Q: The starting design is a 63-residue minibinder against D-aminoacyl-tRNA deacylase.

Target: MIALIQRVSQAKVDVKGETIGKIGKGLLVLLGVEKEDNREKADKLAEKVLNYRIFSDENDKMNLNVQQAQGELLIVSQFTLAADTQKGLRPSFSKGASPALANELYEYFIQKCAEKLPVSTGQFAADMQVSLTNDGPVTFWLNV

Starting binder: RFNPAEFIAEVQESIVRYAGRTYRTRAYVDRQGRARYYIPDGTELLIDPASPDNPEIVYRLRQ

The two are predicted to dock like this:
Amino acid sequence: MIALIQRVSQAKVDVKGETIGKIGKGLLVLLGVEKEDNREKADKLAEKVLNYRIFSDENDKMNLNVQQAQGELLIVSQFTLAADTQKGLRPSFSKGASPALANELYEYFIQKCAEKLPVSTGQFAADMQVSLTNDGPVTFWLNV
Amino acid sequence: RFNPAEFIAEVQESIVRYAGRTYRTRAYVDRQGRARYYIPDGTELLIDPASPDNPEIVYRLRQ
Repeated sequence: MIALIQRVSQAKVDVKGETIGKIGKGLLVLLGVEKEDNREKADKLAEKVLNYRIFSDENDKMNLNVQQAQGELLIVSQFTLAADTQKGLRPSFSKGASPALANELYEYFIQKCAEKLPVSTGQFAADMQVSLTNDGPVTFWLNV
Repeated sequence: RFNPAEFIAEVQESIVRYAGRTYRTRAYVDRQGRARYYIPDGTELLIDPASPDNPEIVYRLRQ
């Protein structure tokens, strides 16, 4: 299971010109679900995202996680992240989960994160425009 | 100088507004897990971390 996280001062998701999710300070999380993923992997990835130290403390060092920084999450499904990159430029989608598994684990991952801090979401399987101000820039690829 | 061996994933098409200019880009994830943005001629859009201007990014995510 894969999370591409970006530190943001703001982010939002628009579907058909309407904003359906919006956050201020926090993380944009692009979630990729793989064929072999399960709820245990979703738990481990949620823990990893929530505890990753990428927010500045009072000494301007990245020592705080998103919870300590009082941030929010915007969680968006991105099927193309769950790809085999061994072939170079274009990922193969052969590692991607079925739509049913992807939706189940996407909703489960959202639920686990929402137990700890405010979460906004996109719409699964929709065409989305995701707008953000990258605070830094700071971006990390996390996987389990 | 775009080198496909340096990347582990592609994020879909992006529009990046930075330093008063707007770029049509493709976003890629490198082996260190960082997002890097390329304009159509294959050159990298360099975002200066010391600049006071944070990049504004729009991803078009199609399912």

How does it sit?

A: Binder residues P55, I57, Y59 and L61 form backbone hydrogen bonds along the target strand from M128 to N134. Binder I8, A9, V29 and A35 cover a second patch, around target L4, T139 and W141. All structures and binding effects here are computed, not measured. Each step mutates the current lead, which is replaced only by a predicted improvement.

Q: The first step is F7->M/I39->R, at two loop residues with no lasting target contact. How does it rate for binding?

A: Beneficial, the prediction says, and it becomes the current lead. Neither new side chain settles against the target, so the contacts don't explain the gain.

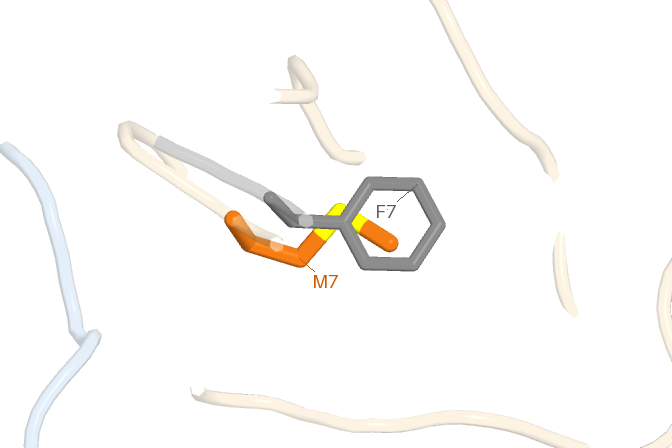
F7->M, with the old side chain gray and the new one orange; target residues, blue in close-ups, are too distant to appear. Each close-up shows one of several predicted models, with close polar atoms joined by dashes; some don't hold up in repeat predictions, and the text doesn't count them.

Q: In A5->R/A35->V, binder A5 has no stable contact and A35 rests on target T139. Improvement or regression?

A: A predicted improvement, and both mutations carry forward. V35 reaches target L4 as well as T139, while R5 grazes the target's K87 to L89 loop. Binder A9 gains target L81, and binder Y37 loses its hydrogen bond to target Q6. Valine may fill the hydrophobic patch better, though its effect isn't isolated.

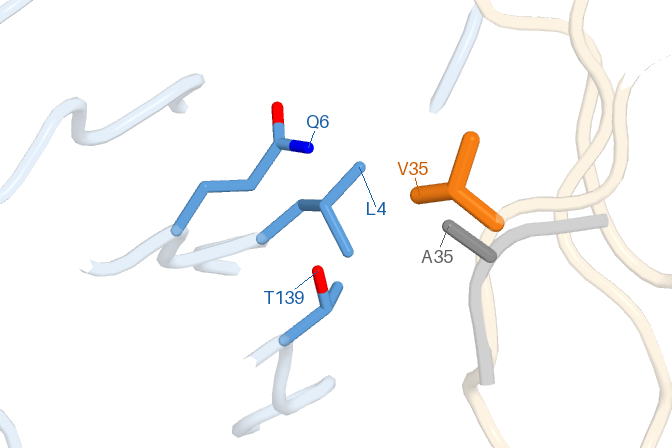
A35->V beside target L4, Q6 and T139.

Q: Binder P4 now just brushes target G88, and T43 has no regular partner. How would you categorise P4->A/T43->S?

A: Affinity-neutral in the model, so the lead stays. Neither replacement engages the target, suggesting these loop positions contribute little.

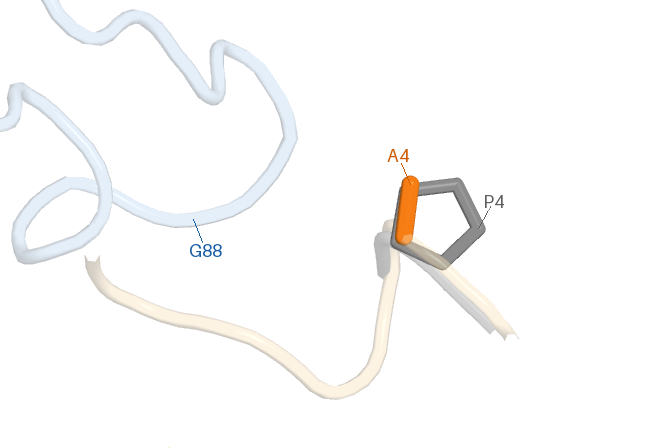
P4->A near target G88.

Q: Binder E10 hydrogen-bonds through its backbone to target T80, while Q63 lies against target F79, A125 and A126 and bonds to D127. How does E10->I/Q63->F affect the favourability of binding?

A: It is predicted to go down. I10 keeps its bond and adds target P91. F63 meets target F79, P99 and A125 but loses A126 and the D127 bond, which the added hydrophobic contact may not repay.

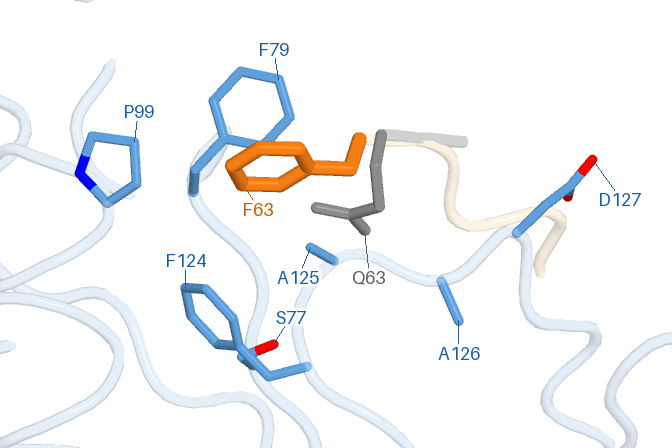
Q63->F among target F79, P99, A125, A126 and D127.

Q: A19->R/L46->P changes two loop residues that stay clear of the target. Is this a stronger binder?

A: Yes, stronger by prediction, and it becomes the current lead. R19 and P46 also make no lasting contact, so the interface offers no explanation.

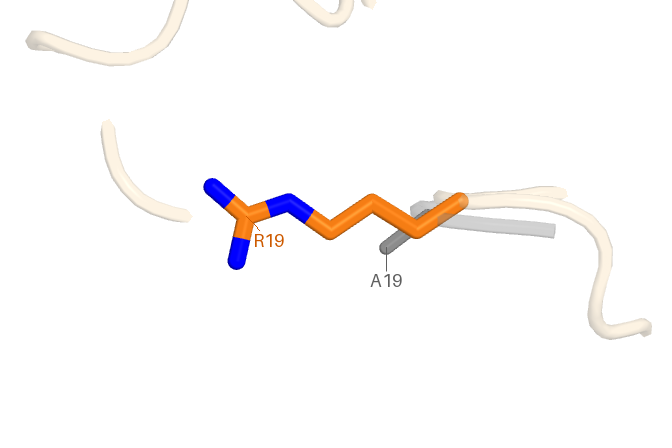
A19->R, with no target residue near enough to draw.

Q: Binder R5 skims target G88, and I57 holds target L132 by both backbone bond and side chain. How does R5->E/I57->A rate?

A: Most likely harmful to modelled binding. E5 leaves the target, and A57 retains both kinds of contact. Binder F2, P4 and I8 gain contacts, but binder Q12 loses its hydrogen bond to target Q78. Alanine may cover the target leucine less fully, though either mutation could be responsible.

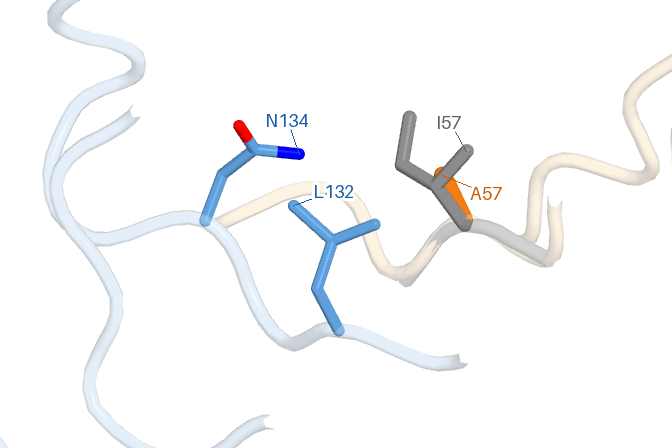
I57->A beside target L132 and N134.

Q: R5->S/Q12->G changes that arginine again, along with the glutamine that bonds to target Q78 and leans on T80. Is it an improvement or a regression?

A: Neither; it is predicted to be on par, and isn't kept. S5 still skims target G88, G12 loses both contacts, and binder P4 picks up target L89. The glutamine seems dispensable in this combination.

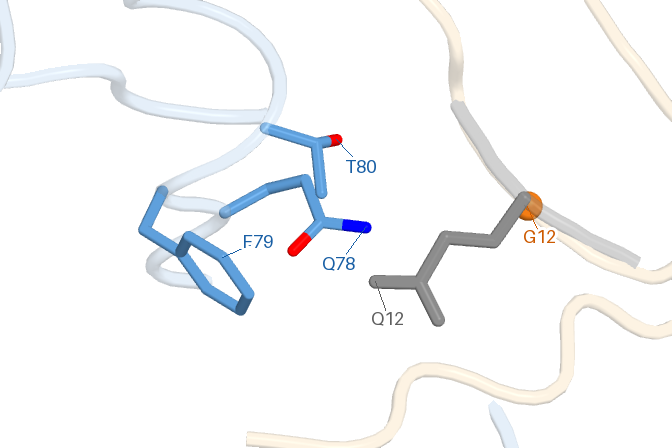
Q12->G beside target Q78, F79 and T80.

Q: Binder M7 lightly touches target L89, and E56 sits against target T133. Which category fits M7->P/E56->N?

A: Affinity-reducing, as computed. New hydrogen bonds join P7 to target T85, N56 to target T133 and binder N54 to target N134, but binder P55 comes off target P137. Proline may distort the local backbone; extra hydrogen bonds evidently don't guarantee a gain.

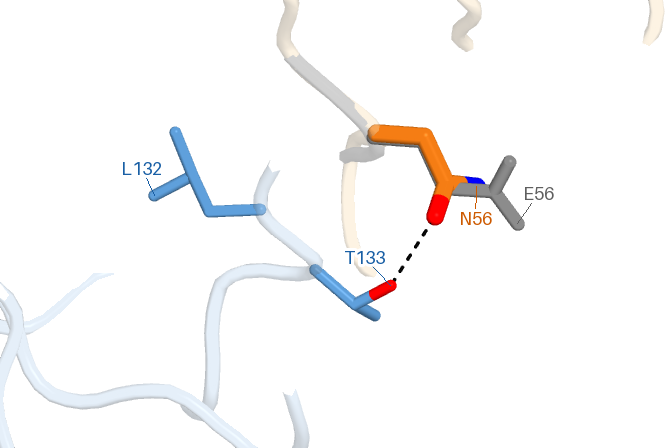
E56->N beside target L132 and T133.

Q: Binder L61 nestles against target Q78 and V130 and pairs with the M128 backbone, while E10 bonds to target T80. What does E10->K/L61->P do to the favourability of binding?

A: It falls sharply in the prediction, and the binder can't be placed reliably. Proline lacks the backbone NH used in strand pairing, a plausible cause, although the charge reversal may contribute.

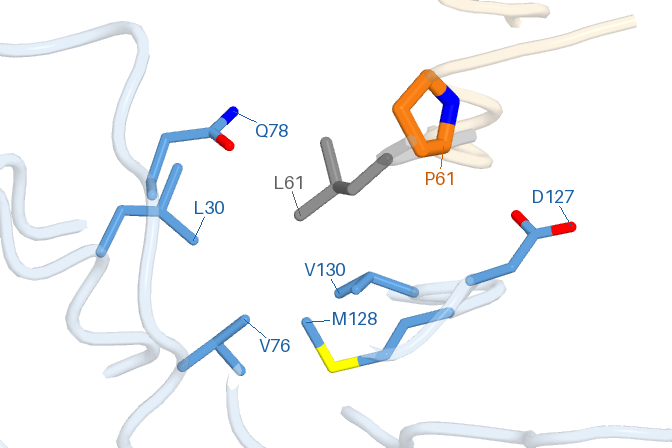
L61->P with target Q78, M128 and V130.

Q: Binder Y37 only grazes target Q6, and I57 lies on target L132. Does Y37->F/I57->G bind more strongly?

A: No, it is expected to be far weaker. F37 loses touch with the target. G57 keeps the backbone bond but has no side chain to cover L132, and binder L61's added contact with target M128 doesn't compensate. As with alanine, lost bulk at position 57 may matter, and glycine could also loosen the strand.

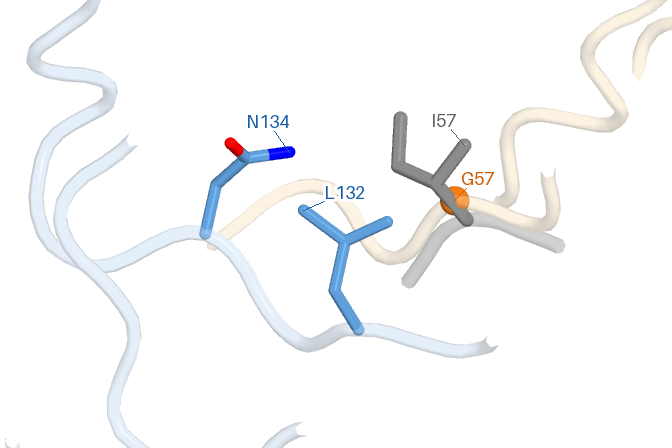
I57->G beside target L132 and N134.

Q: Binder N54 contacts target N134 and D135 and bonds to the G136 backbone; L61 sits by target Q78 and V130. How do you rate N54->V/L61->V?

A: Probably harmful, according to the model. V54 loses the hydrogen bond and makes only glancing contact. V61 stays paired but trades its side-chain partners for target M128, while binder Q12 and P55 also lose packing. Valine can't donate asparagine's hydrogen bond and may be too short to replace leucine.

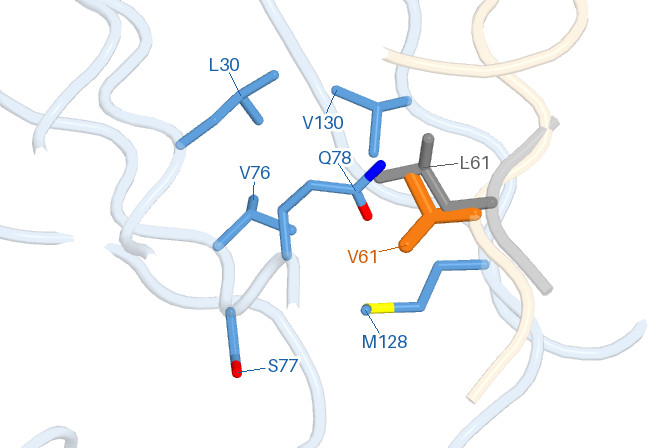
L61->V among target Q78, M128 and V130.

Q: Binder V29 spans target L4 and W141, and M7 brushes target L89. Is M7->L/V29->K an advance or a setback?

A: A large predicted setback. The binder shifts, L7 has no stable contact, and K29 keeps only W141. Binder A9 loses target L81 and W141, and binder E10 loses target T80. A charged lysine probably suits this hydrophobic patch poorly.

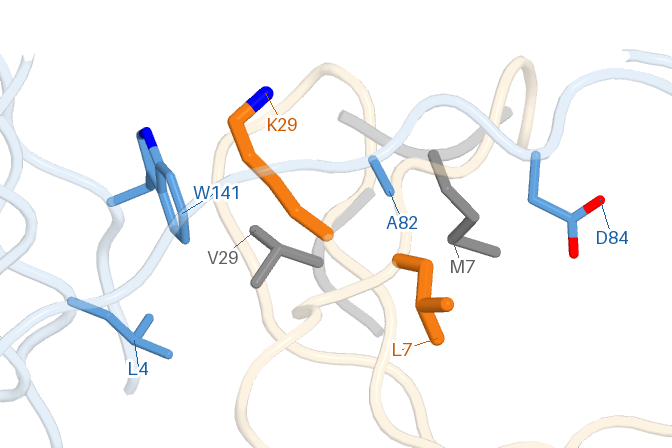
M7->L/V29->K with target L4, A82, D84 and W141.

Q: Binder Y59 hydrogen-bonds to target Q6 and fits against L28, V130 and L132; I47 meets target P137. How would you class I47->V/Y59->I?

A: Strongly affinity-reducing, by prediction. V47 still meets P137. I59 keeps its backbone pairing, but its side chain reaches only L132. Binder E10 and Q12 lose contacts too, despite gains at binder N54 and L61. Isoleucine likely can't match tyrosine's broad ring and polar tip.

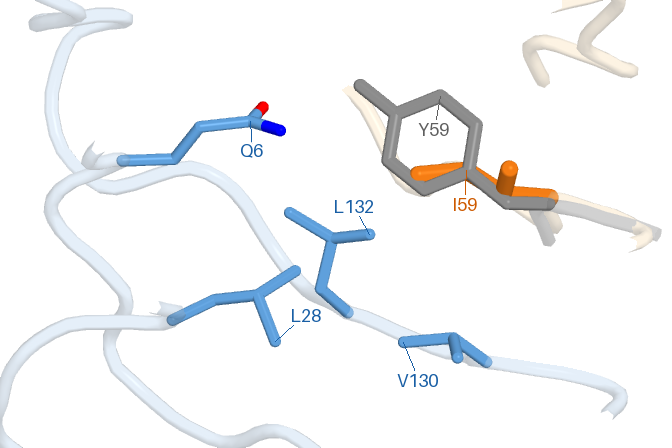
Y59->I among target Q6, L28, V130 and L132.

Q: Binder I8 rests on target W141, and R31 has no lasting partner. Does I8->M/R31->E change how favourable binding is?

A: Computed binding is essentially unaffected, so the lead stands. M8 still meets W141, E31 stays free, and binder N54 adds a bond to target N134. Position 8 appears to accept another hydrophobic side chain.

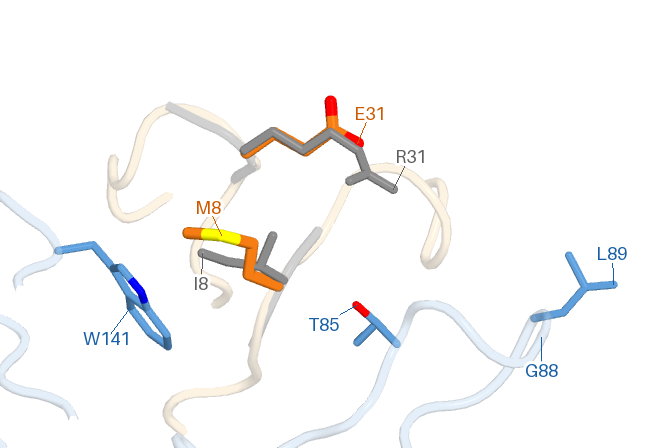
I8->M/R31->E with target T85, G88, L89 and W141.

Q: Binder P55 pairs with target N134 and lies against it and P137; V29 covers target L4 and W141. Is V29->A/P55->G a stronger binder?

A: No, it is modelled as much weaker. A29 loses L4, and G55 retains only its backbone bond. Binder V11, P49 and L61 gain contacts while E10, Q12 and E56 lose some. Stripping nonpolar surface from both patches at once is the likely cost.

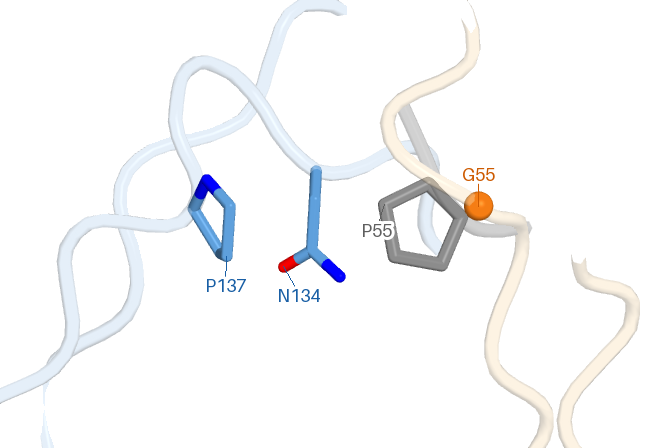
P55->G beside target N134 and P137.

Q: P55->I/V58->A replaces that same proline and the valine resting on target S131. How does it rate?

A: Most likely harmful to predicted binding. I55 keeps the backbone bond and target P137, but its side chain misses N134, and A58 only skims the target strand. Binder N54 and E56 lose contacts as well, so proline may help shape the approach to the strand.

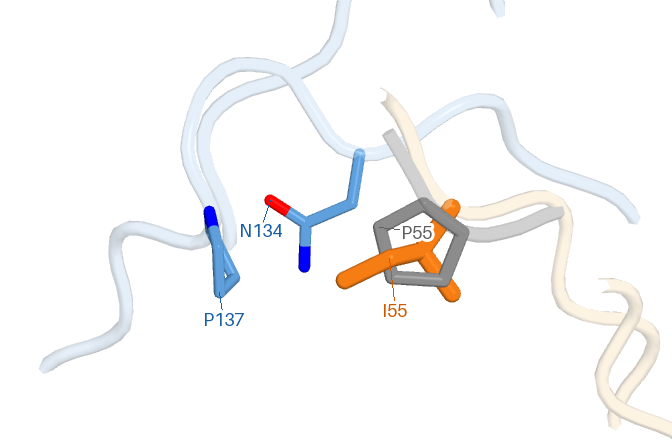
P55->I beside target N134 and P137.

Q: Binder G33 faintly contacts target L4 and T139 to W141, and R62 grazes target F79 and D127. Is G33->Q/R62->L better or worse?

A: Neither; it is predicted to match the lead and isn't adopted. Q33 settles on target W141 and L62 on target D127, contacts that seem to bring little net benefit.

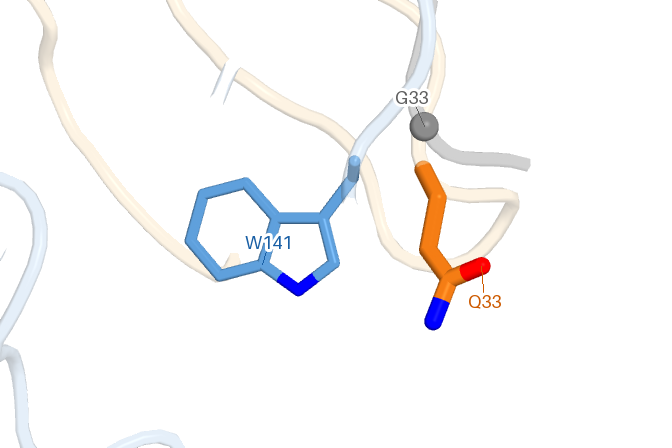
G33->Q beside target W141.

Q: E10->D/Y59->I revisits the backbone link to target T80 and the tyrosine bonded to target Q6. Which category is it?

A: Affinity-reducing in the model. D10 keeps its bond, while I59 again loses side-chain contact with target Q6, L28 and V130. Binder L61 and Q63 gain contacts, and V11 and Q12 lose some. Two losses sharing Y59->I point to the tyrosine, though neither isolates it.

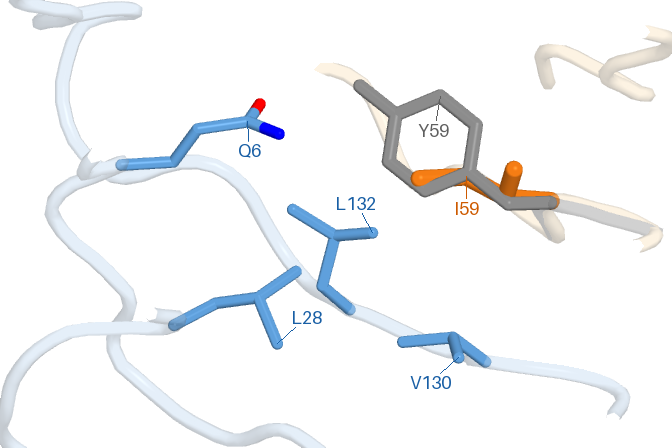
Y59->I with target Q6, L28, V130 and L132.

Q: Binder V11 bonds through its backbone to target Q78 and T80, and L61 engages target Q78, M128 and V130. How does V11->Y/L61->S affect the favourability of binding?

A: It drops steeply by prediction, leaving no trustworthy placement to read contacts from. Tyrosine might crowd the interface, and serine would give up leucine's hydrophobic contact.

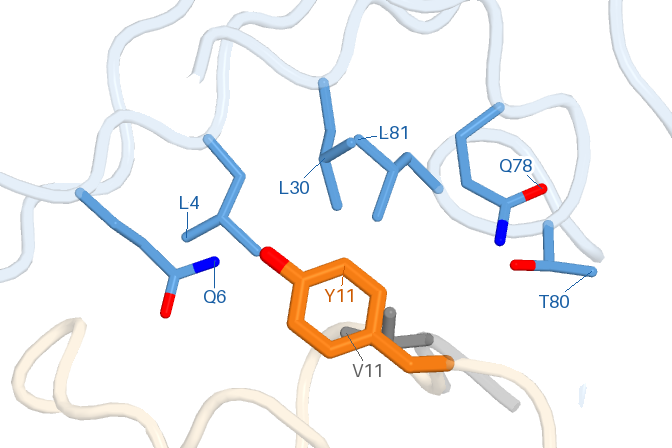
V11->Y, overlaid on the earlier design's pose, with target L4, Q6, L30, Q78, T80 and L81.

Q: Which design comes out best overall?

A: The one carrying A5->R/F7->M/A19->R/A35->V/I39->R/L46->P. It is predicted to bind far better than the start, with a confidently modelled interface.

Final binder: RFNPREMIAEVQESIVRYRGRTYRTRAYVDRQGRVRYYRPDGTELPIDPASPDNPEIVYRLRQ

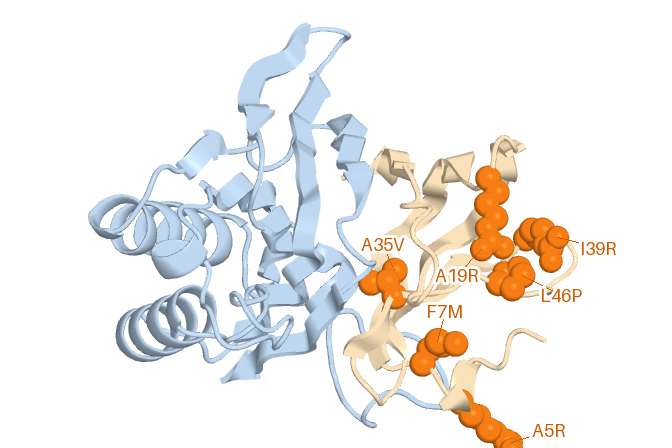
The final complex, with the target pale blue, the binder pale orange and side chains that differ from the start as orange spheres.

Q: What does this target want from a binder?

A: The predictions favour a strand paired with target M128 to N134, carrying bulky hydrophobic side chains at binder 57 and 61 and a tyrosine at 59 to reach target Q6. Binder N54 and P55 lead into it, supplying a hydrogen bond to target G136 and a ring against target P137. On the second patch, they favour valines at binder 29 and 35 over target L4, and a hydrophobic residue at binder 8 against target W141. The backbone of binder 10 and 11 adds bonds around target Q78 and T80.

Because mutations come in pairs, these preferences are inferences, and some gains have no visible explanation. The predictions argue against proline or glycine within the pairing strand, smaller side chains at binder 57, 59 or 61, and charge or lost bulk at binder 29.